# Designing a minibinder against a BrnT family toxin

The surface covered by the binder lay on a bacterial toxin of the BrnT family. It combined a hydrophobic patch, a stretch of accessible backbone and a neighboring helix, with acidic side chains scattered around them.

The target sequence: MFEWNEDKRGLSLKKHGIDFRDAVEIFETDYLCLSGRSEIEIREIAVGYLNGSYLAVVFTMRGDVIRIITVRKARQDERKAYDAYVARRDTKDEEPNRLGPRQGGAGS

The starting minibinder, 86 residues long: QRELERMIEELARRHGISLTDLRRRYEKGREEILKRFPPPNERASRAFKVSLNGRDYLLMLKYFRRKGKPVEIIRVNLVPLPPRRQ

Co-folded model of the target and the binder:
């Protein structure tokens, strides 16, 4: 389950051209997760490549629900970290984000 | 470690999932995190898509890495996914 503030969704869509509804697909990819900055207490950042763009999805866990705080384009340092992560993955298993029986689709 | 085992047991109970199956998925996810060099001195999570009890979930493992120390898994969550569009 995903949740978000609709005003925040509208703002991100207007400002960055990125709809939260599309951005949550990042969680089915082999994204790189970073800790949020200490300015805000409970945030994580999913960095990945989706639909031709590097995205940063800022979220928090609320039990079994992922709350999307905001979505933006990834910063240069985030993109470099993601590319390094993917480079290490490409010498390993093809589907690192899937456990158990195959469901189709591949990561990254 | 005992707290993590309680979390896994509670998740299995809450979602009506075999504890054995959930543990197996957890251990595989833990192995994947250990194989990857997570950034030092950060708390982060990984999501793994799993199919359990005929439903898709994100198995979320939250971990912490201190410089020069082993990765520690500190939280497990199970996020139900909506059905895929057909």
């Amino acid at each position: 389950m995903f949740e978000w503030n609709e005003d925040k969704r509208g703002l991100s869509l207007k400002k960055h051209g990125i709809d939260f509804r599309d951005a949550v697909e990042i969680f089915e990819t082999d994204y790189l997760c970073l800790s949020g900055r200490s300015e805000i207490e409970i945030r994580e950042i999913a960095v990945g490549y989706l639909n031709g763009s590097y995205l940063a999805v800022v979220f928090t866990m609320r039990g079994d629900v992922i709350r999307i705080i905001t979505v933006r384009k990834a910063r240069q340092d985030e993109r470099k970290a993601y590319d390094a992560y993917v480079a290490r993955r490409d010498t390993k298993d093809e589907e690192p984000n899937r456990l158990g029986p195959r469901q189709g689709g591949a990561g990254s | 470690q005992r707290e993590l085992e309680r979390m896994i047991e509670e998740l299995a109970r809450r979602h009506g999932i075999s504890l054995t199956d959930l543990r197996r998925r957890y251990e595989k996810g833990r192995e994947e995190i250990l194989k990857r060099f997570p950034p030092p001195n950060e708390r982060a999570s990984r999501a793994f898509k799993v199919s359990l009890n005929g439903r898709d979930y994100l198995l979320m493992l939250k971990y912490f890495r201190r410089k020069g120390k082993p990765v520690e898994i500190i939280r497990v969550n199970l996020v139900p996914l909506p059905p895929r569009r057909q």

The structures here were modeled rather than measured, so every effect on binding is a prediction. Each design was made from, and compared with, the best one so far, which we will call the template.

## The first strand and the acidic rim

We began with methionine in place of the binder's Lys28 and leucine in place of Ala47. Computed binding went down sharply. Lys28 had made no lasting contact, but Ala47 had rested against the target's Tyr31 and hydrogen-bonded to it through the backbone. The new binder could not be placed reliably. Leucine may have been too bulky there, although neither mutation was tested alone.

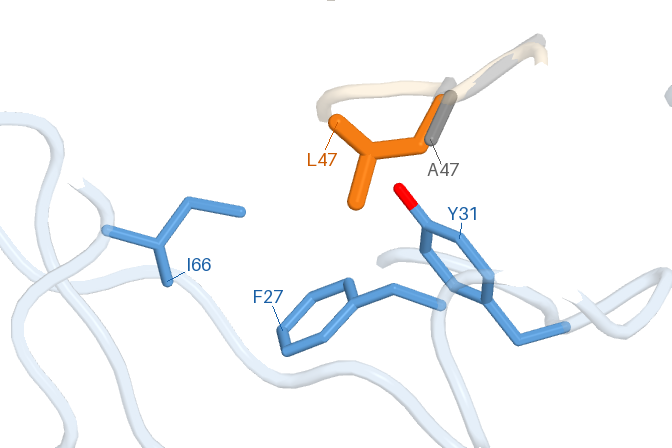
Leucine in place of Ala47, overlaid on the template's pose near target Phe27, Tyr31 and Ile66, with the old side chain gray, the new one orange and target residues blue. Each close-up shows one of several predicted models, with close polar atoms joined by dashes; only those that persist from model to model count as bonds in the text.

Next came proline in place of Glu32 and lysine in place of Arg84. This was a poorer predicted binder, with an uncertain placement. Glu32 had no steady partner, but proline could have disturbed its helix. Arg84, in a loop, had formed a salt bridge with target Glu28, which the shorter lysine might have reached less easily.

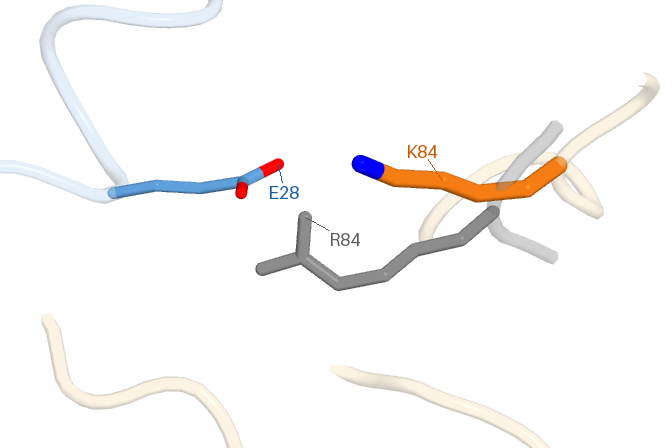
Lysine in place of Arg84, with target Glu28.

Lysine in place of Arg25, with proline in place of Arg46, was disfavored by the calculation. Neither residue at position 25 engaged the target. Arg46 had leaned on target Tyr85, whereas proline only grazed target Tyr31. The binder shifted, and its Arg84 lost the salt bridge to Glu28. Proline lacks a backbone NH and probably suited this strand poorly.

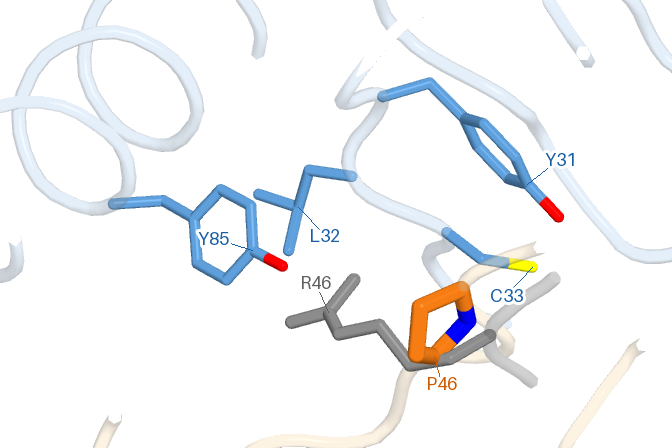
Proline in place of Arg46, with target Tyr31, Leu32, Cys33 and Tyr85.

With tyrosine in place of both Arg25 and Ala44, computed binding went down. Arg25 had no steady contact, and Ala44, on the first strand, had only brushed target Cys33 and Ser35. No dependable pose emerged, so crowding by a ring at position 44 remained a guess.

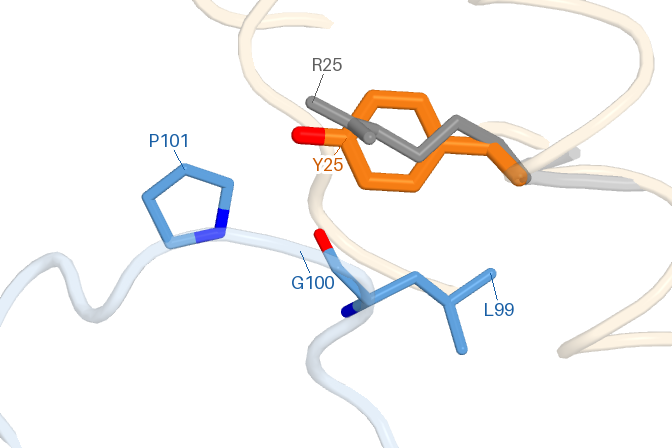
Tyrosine in place of Arg25, overlaid on the template's pose, with target Leu99, Gly100 and Pro101.

## The hydrophobic patch and its borders

The next design carried lysine in place of Arg14 and methionine in place of Leu58. The calculation strongly disfavored it. Arg14, on the first helix, had paired with target Asp64, and Leu58, on the second strand, had sat against target Phe27. Both mutations were conservative, yet the model could no longer position the binder with confidence. Perhaps shape mattered at one site or both.

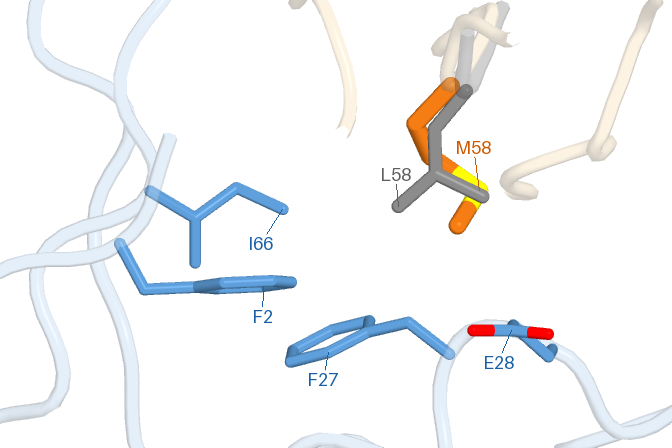
Methionine in place of Leu58, overlaid on the template's pose, with target Phe2, Phe27, Glu28 and Ile66.

Then came serine in place of Gln1 and tyrosine in place of Asn77. Computed binding went up sharply. Position 1 had no steady contact before or after. On the third strand, Asn77 had touched target Met61 and hydrogen-bonded to the backbone of Gly63; tyrosine lay against both. The binder shifted, bringing its Arg46 against target Asp30 and its Met60 against target Phe27. The broad ring seemed the likelier cause, though it was not isolated. This design, with both mutations, became the template.

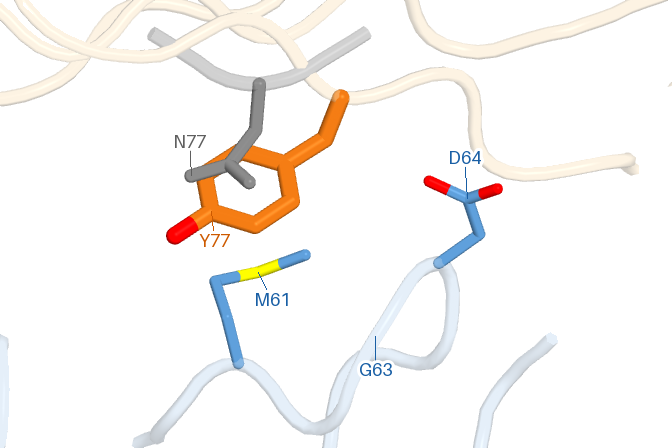
Tyrosine in place of Asn77, with target Met61, Gly63 and Asp64.

Histidine in place of Ala47, together with tyrosine in place of Leu58, gave a far poorer predicted binder. Ala47 had fitted against target Tyr31, and Leu58 against target Phe2 and Phe27. Either larger, more polar side chain might have overfilled its site, but there was no trustworthy pose to check.

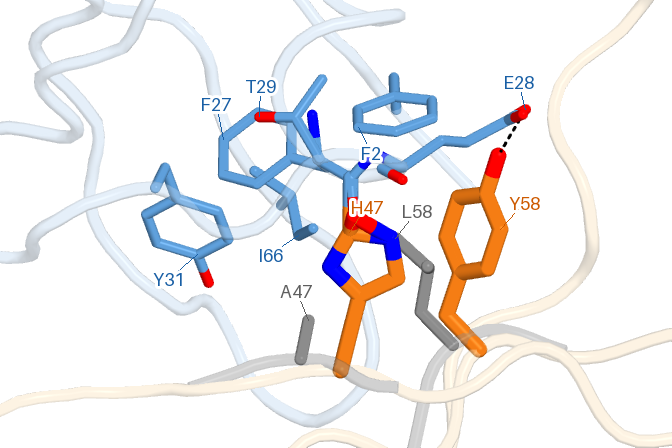
Tyrosine in place of Leu58 and histidine in place of Ala47, with target Phe2, Phe27 and Tyr31.

For serine in place of Lys35 and leucine in place of Ala44, computed binding went down. Position 35 made no steady contact either way. Ala44 had nestled against target Cys33, while leucine only skimmed Cys33, Leu34 and Glu44 of the target. As with tyrosine earlier, the result suggested a preference for something small here.

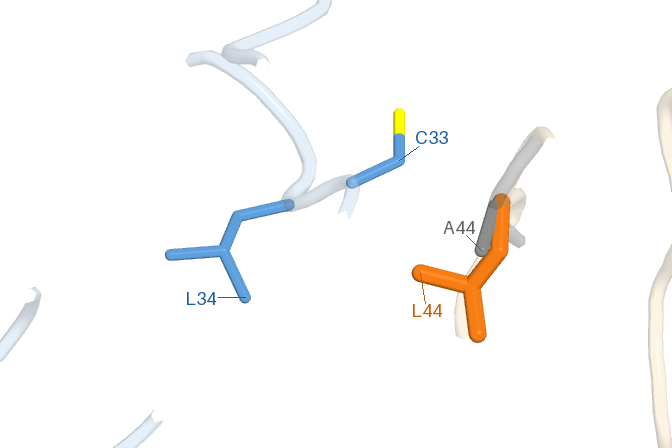
Leucine in place of Ala44, with target Cys33 and Leu34.

Isoleucine in place of Arg43 and serine in place of Tyr77 were disfavored as a pair. The backbone hydrogen bond from Arg43 to target Ser35 gave way to a faint contact with Cys33. Serine scarcely reached target Met61, where tyrosine had covered Met61 and Gly63. Binder Arg36 and Ala47 also lost their packing against target Tyr85 and Tyr31, respectively. Either mutation could have loosened the fit.

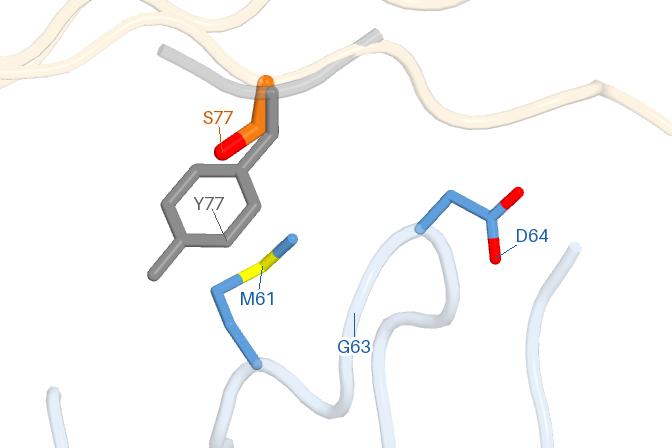
Serine in place of Tyr77, with target Met61, Gly63 and Asp64.

Another design had tyrosine in place of Met60 and methionine in place of Arg84. It was a much poorer predicted binder, with no settled placement. Met60 had reached from the second strand into target Phe27, Phe59, Met61 and Ile66. A rigid ring may have fitted that cluster less well than flexible methionine, and a neutral residue at position 84 could not keep the salt bridge to target Glu28.

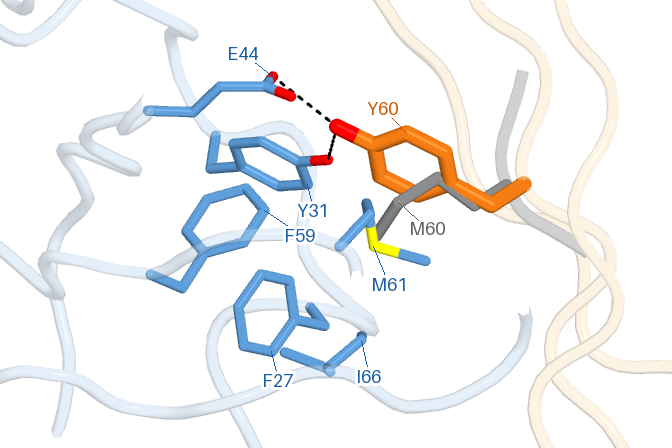
Tyrosine in place of Met60, with target Phe27, Phe59, Met61 and Ile66.

## Around the target's Asp30 and Tyr31

With glutamine in place of Ser45 and tryptophan in place of Arg46, computed binding fell. Ser45 had hydrogen-bonded to target Tyr31 and Glu44; glutamine kept only the Tyr31 bond, while pressing against Tyr31 and Cys33. Tryptophan touched and hydrogen-bonded to target Asp30, but lacked arginine's salt bridge there and its bond to the Thr29 backbone. Binder Arg43 and Ala47 lost their backbone hydrogen bonds, and Lys49 its packing against target Glu28. Added bulk apparently failed to repay those losses.

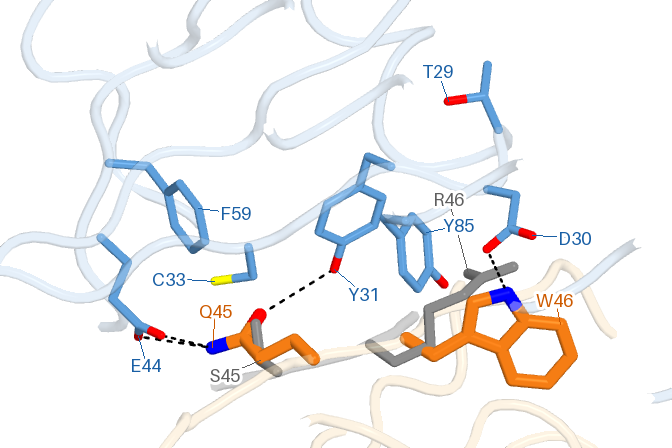
Glutamine in place of Ser45 and tryptophan in place of Arg46, with target Asp30, Tyr31, Cys33 and Glu44.

Glutamate in place of Ser45, with serine in place of Ala47, was heavily disfavored by the calculation. Both original residues had hydrogen-bonded to target Tyr31, and Ser45 also to target Glu44. The new pose was unreliable, but repulsion between the added glutamate and Glu44 was a plausible explanation.

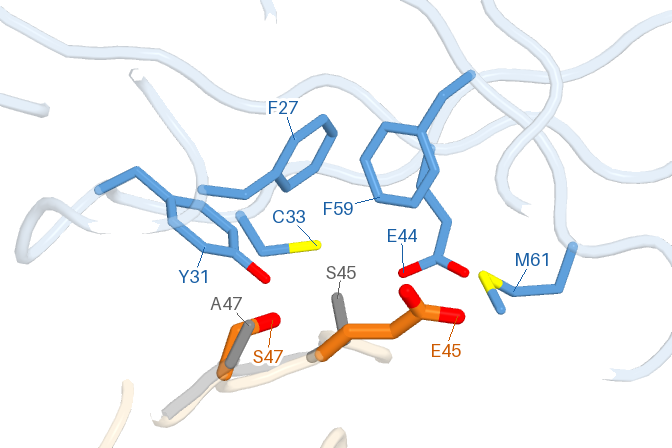
Glutamate in place of Ser45 and serine in place of Ala47, overlaid on the template's pose, with target Phe27, Tyr31 and Glu44.

Next were glutamate in place of Arg46 and tyrosine in place of Leu78. Computed binding dropped steeply, and no convincing complex formed. The charge reversal presumably turned attraction to target Asp30 into repulsion. Leu78 had made a backbone hydrogen bond to target Asp64, and tyrosine's share of the loss was unknown.

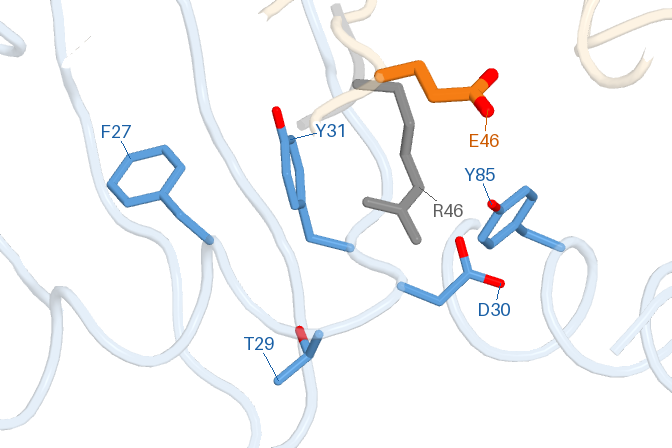
Glutamate in place of Arg46, overlaid on the template's pose, with target Thr29, Asp30, Tyr31 and Tyr85.

Tryptophan in place of Arg36 and lysine in place of Met60 made a far poorer predicted binder, whose position was unresolved. Arg36, on the second helix, had formed a salt bridge with target Asp30 and rested against Tyr85 and the like-charged Arg89. Tryptophan removed that possible repulsion, but also the bridge. Lysine at position 60 would probably have buried a charge in the hydrophobic patch.

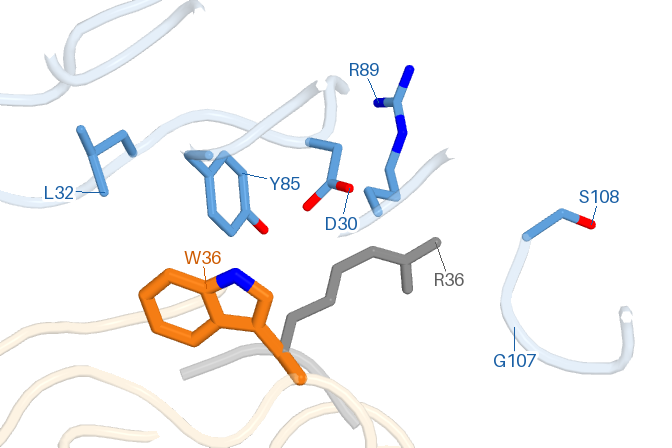
Tryptophan in place of Arg36, overlaid on the template's pose, with target Asp30, Leu32, Tyr85 and Arg89.

Lysine in place of Arg46, with serine in place of Ala47, was strongly favored by the calculation. Lysine kept the salt bridge to target Asp30 and exchanged the Thr29 bond for hydrogen bonds with the target's Tyr31 backbone and Tyr85. Serine gave up alanine's Tyr31 contacts and bonded to the backbone of target Phe27. Nearby, binder Asn41 gained hydrogen bonds to target Cys33 and Ser35, binder Arg43 lost its bond to Ser35, and binder Arg36 settled against Asp30.

Both mutations entered the template, and the rearranged polar network probably explained the gain. Serine's presence here also cast suspicion on Glu45 in the earlier pairing, without proving the case.

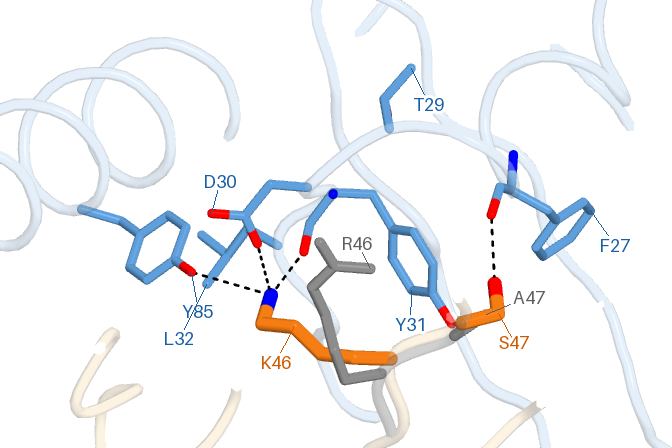
Lysine in place of Arg46 and serine in place of Ala47, with target Phe27, Asp30, Tyr31 and Tyr85.

## The third strand

With aspartate in place of Tyr77 and lysine in place of Leu78, computed binding went down sharply. Aspartate still met target Met61 but no longer Gly63, and lysine, like leucine, only grazed target Asp64. The binder moved, gaining contacts from its Ser47 to target Tyr31 and its Pro82 to target Phe2. However, it lost the Arg14 salt bridge to target Asp64, the Pro39 contact with target Tyr85 and the Asn41 bond to target Cys33. Trading a ring for an acid near Asp64 may have driven the shift.

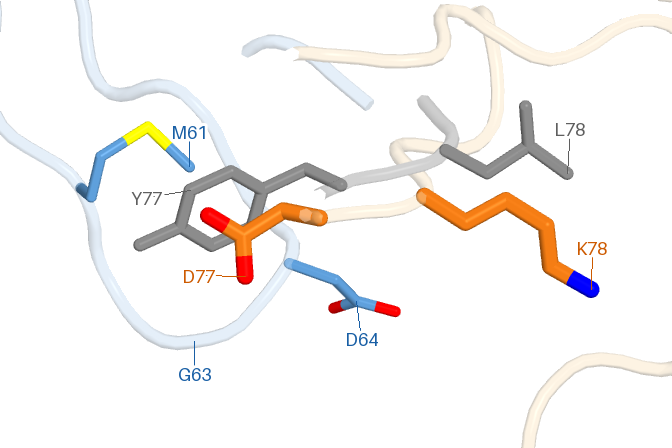
Aspartate in place of Tyr77 and lysine in place of Leu78, with target Met61, Gly63 and Asp64.

## The whole interface

The best predicted binder overall carried serine in place of Gln1, lysine in place of Arg46, serine in place of Ala47 and tyrosine in place of Asn77. The calculation strongly favored it over the start and placed it confidently.

Its sequence: SRELERMIEELARRHGISLTDLRRRYEKGREEILKRFPPPNERASKSFKVSLNGRDYLLMLKYFRRKGKPVEIIRVYLVPLPPRRQ

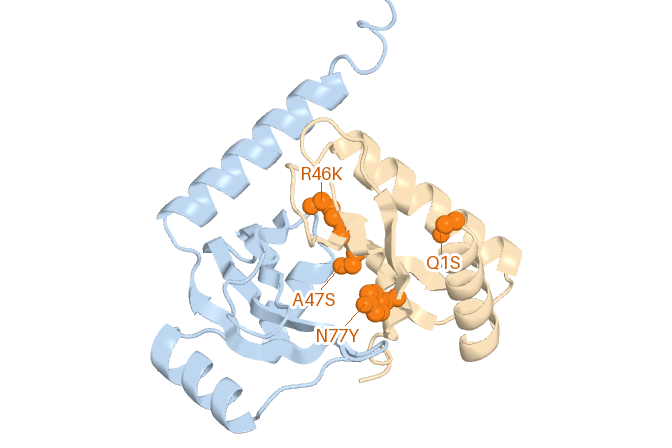
The final complex, with the target pale blue, the binder pale orange and side chains that differ from the start as orange spheres.

So what did this target want? Over its hydrophobic patch, the predictions favored the binder's flexible Met60 and branched Leu58, with the ring of Tyr77 across target Met61 and Gly63. Binder Val79, Pro80 and Leu81 met the target's N terminus, though they were never varied. Along the acidic rim, the predictions favored positive charge: binder Arg36 and Lys46 at target Asp30, and binder Arg14 at target Asp64. Around Lys46, they favored the small Ala44 and the small, hydrogen-bonding Ser45 and Ser47.

Because mutations always came in pairs, the cautions remained inferences. The predictions argued against bulk at binder positions 44, 45 and 47, acids at 45, 46 and 77, a ring at 58 or 60, a charge at 60, and proline within the second helix or first strand.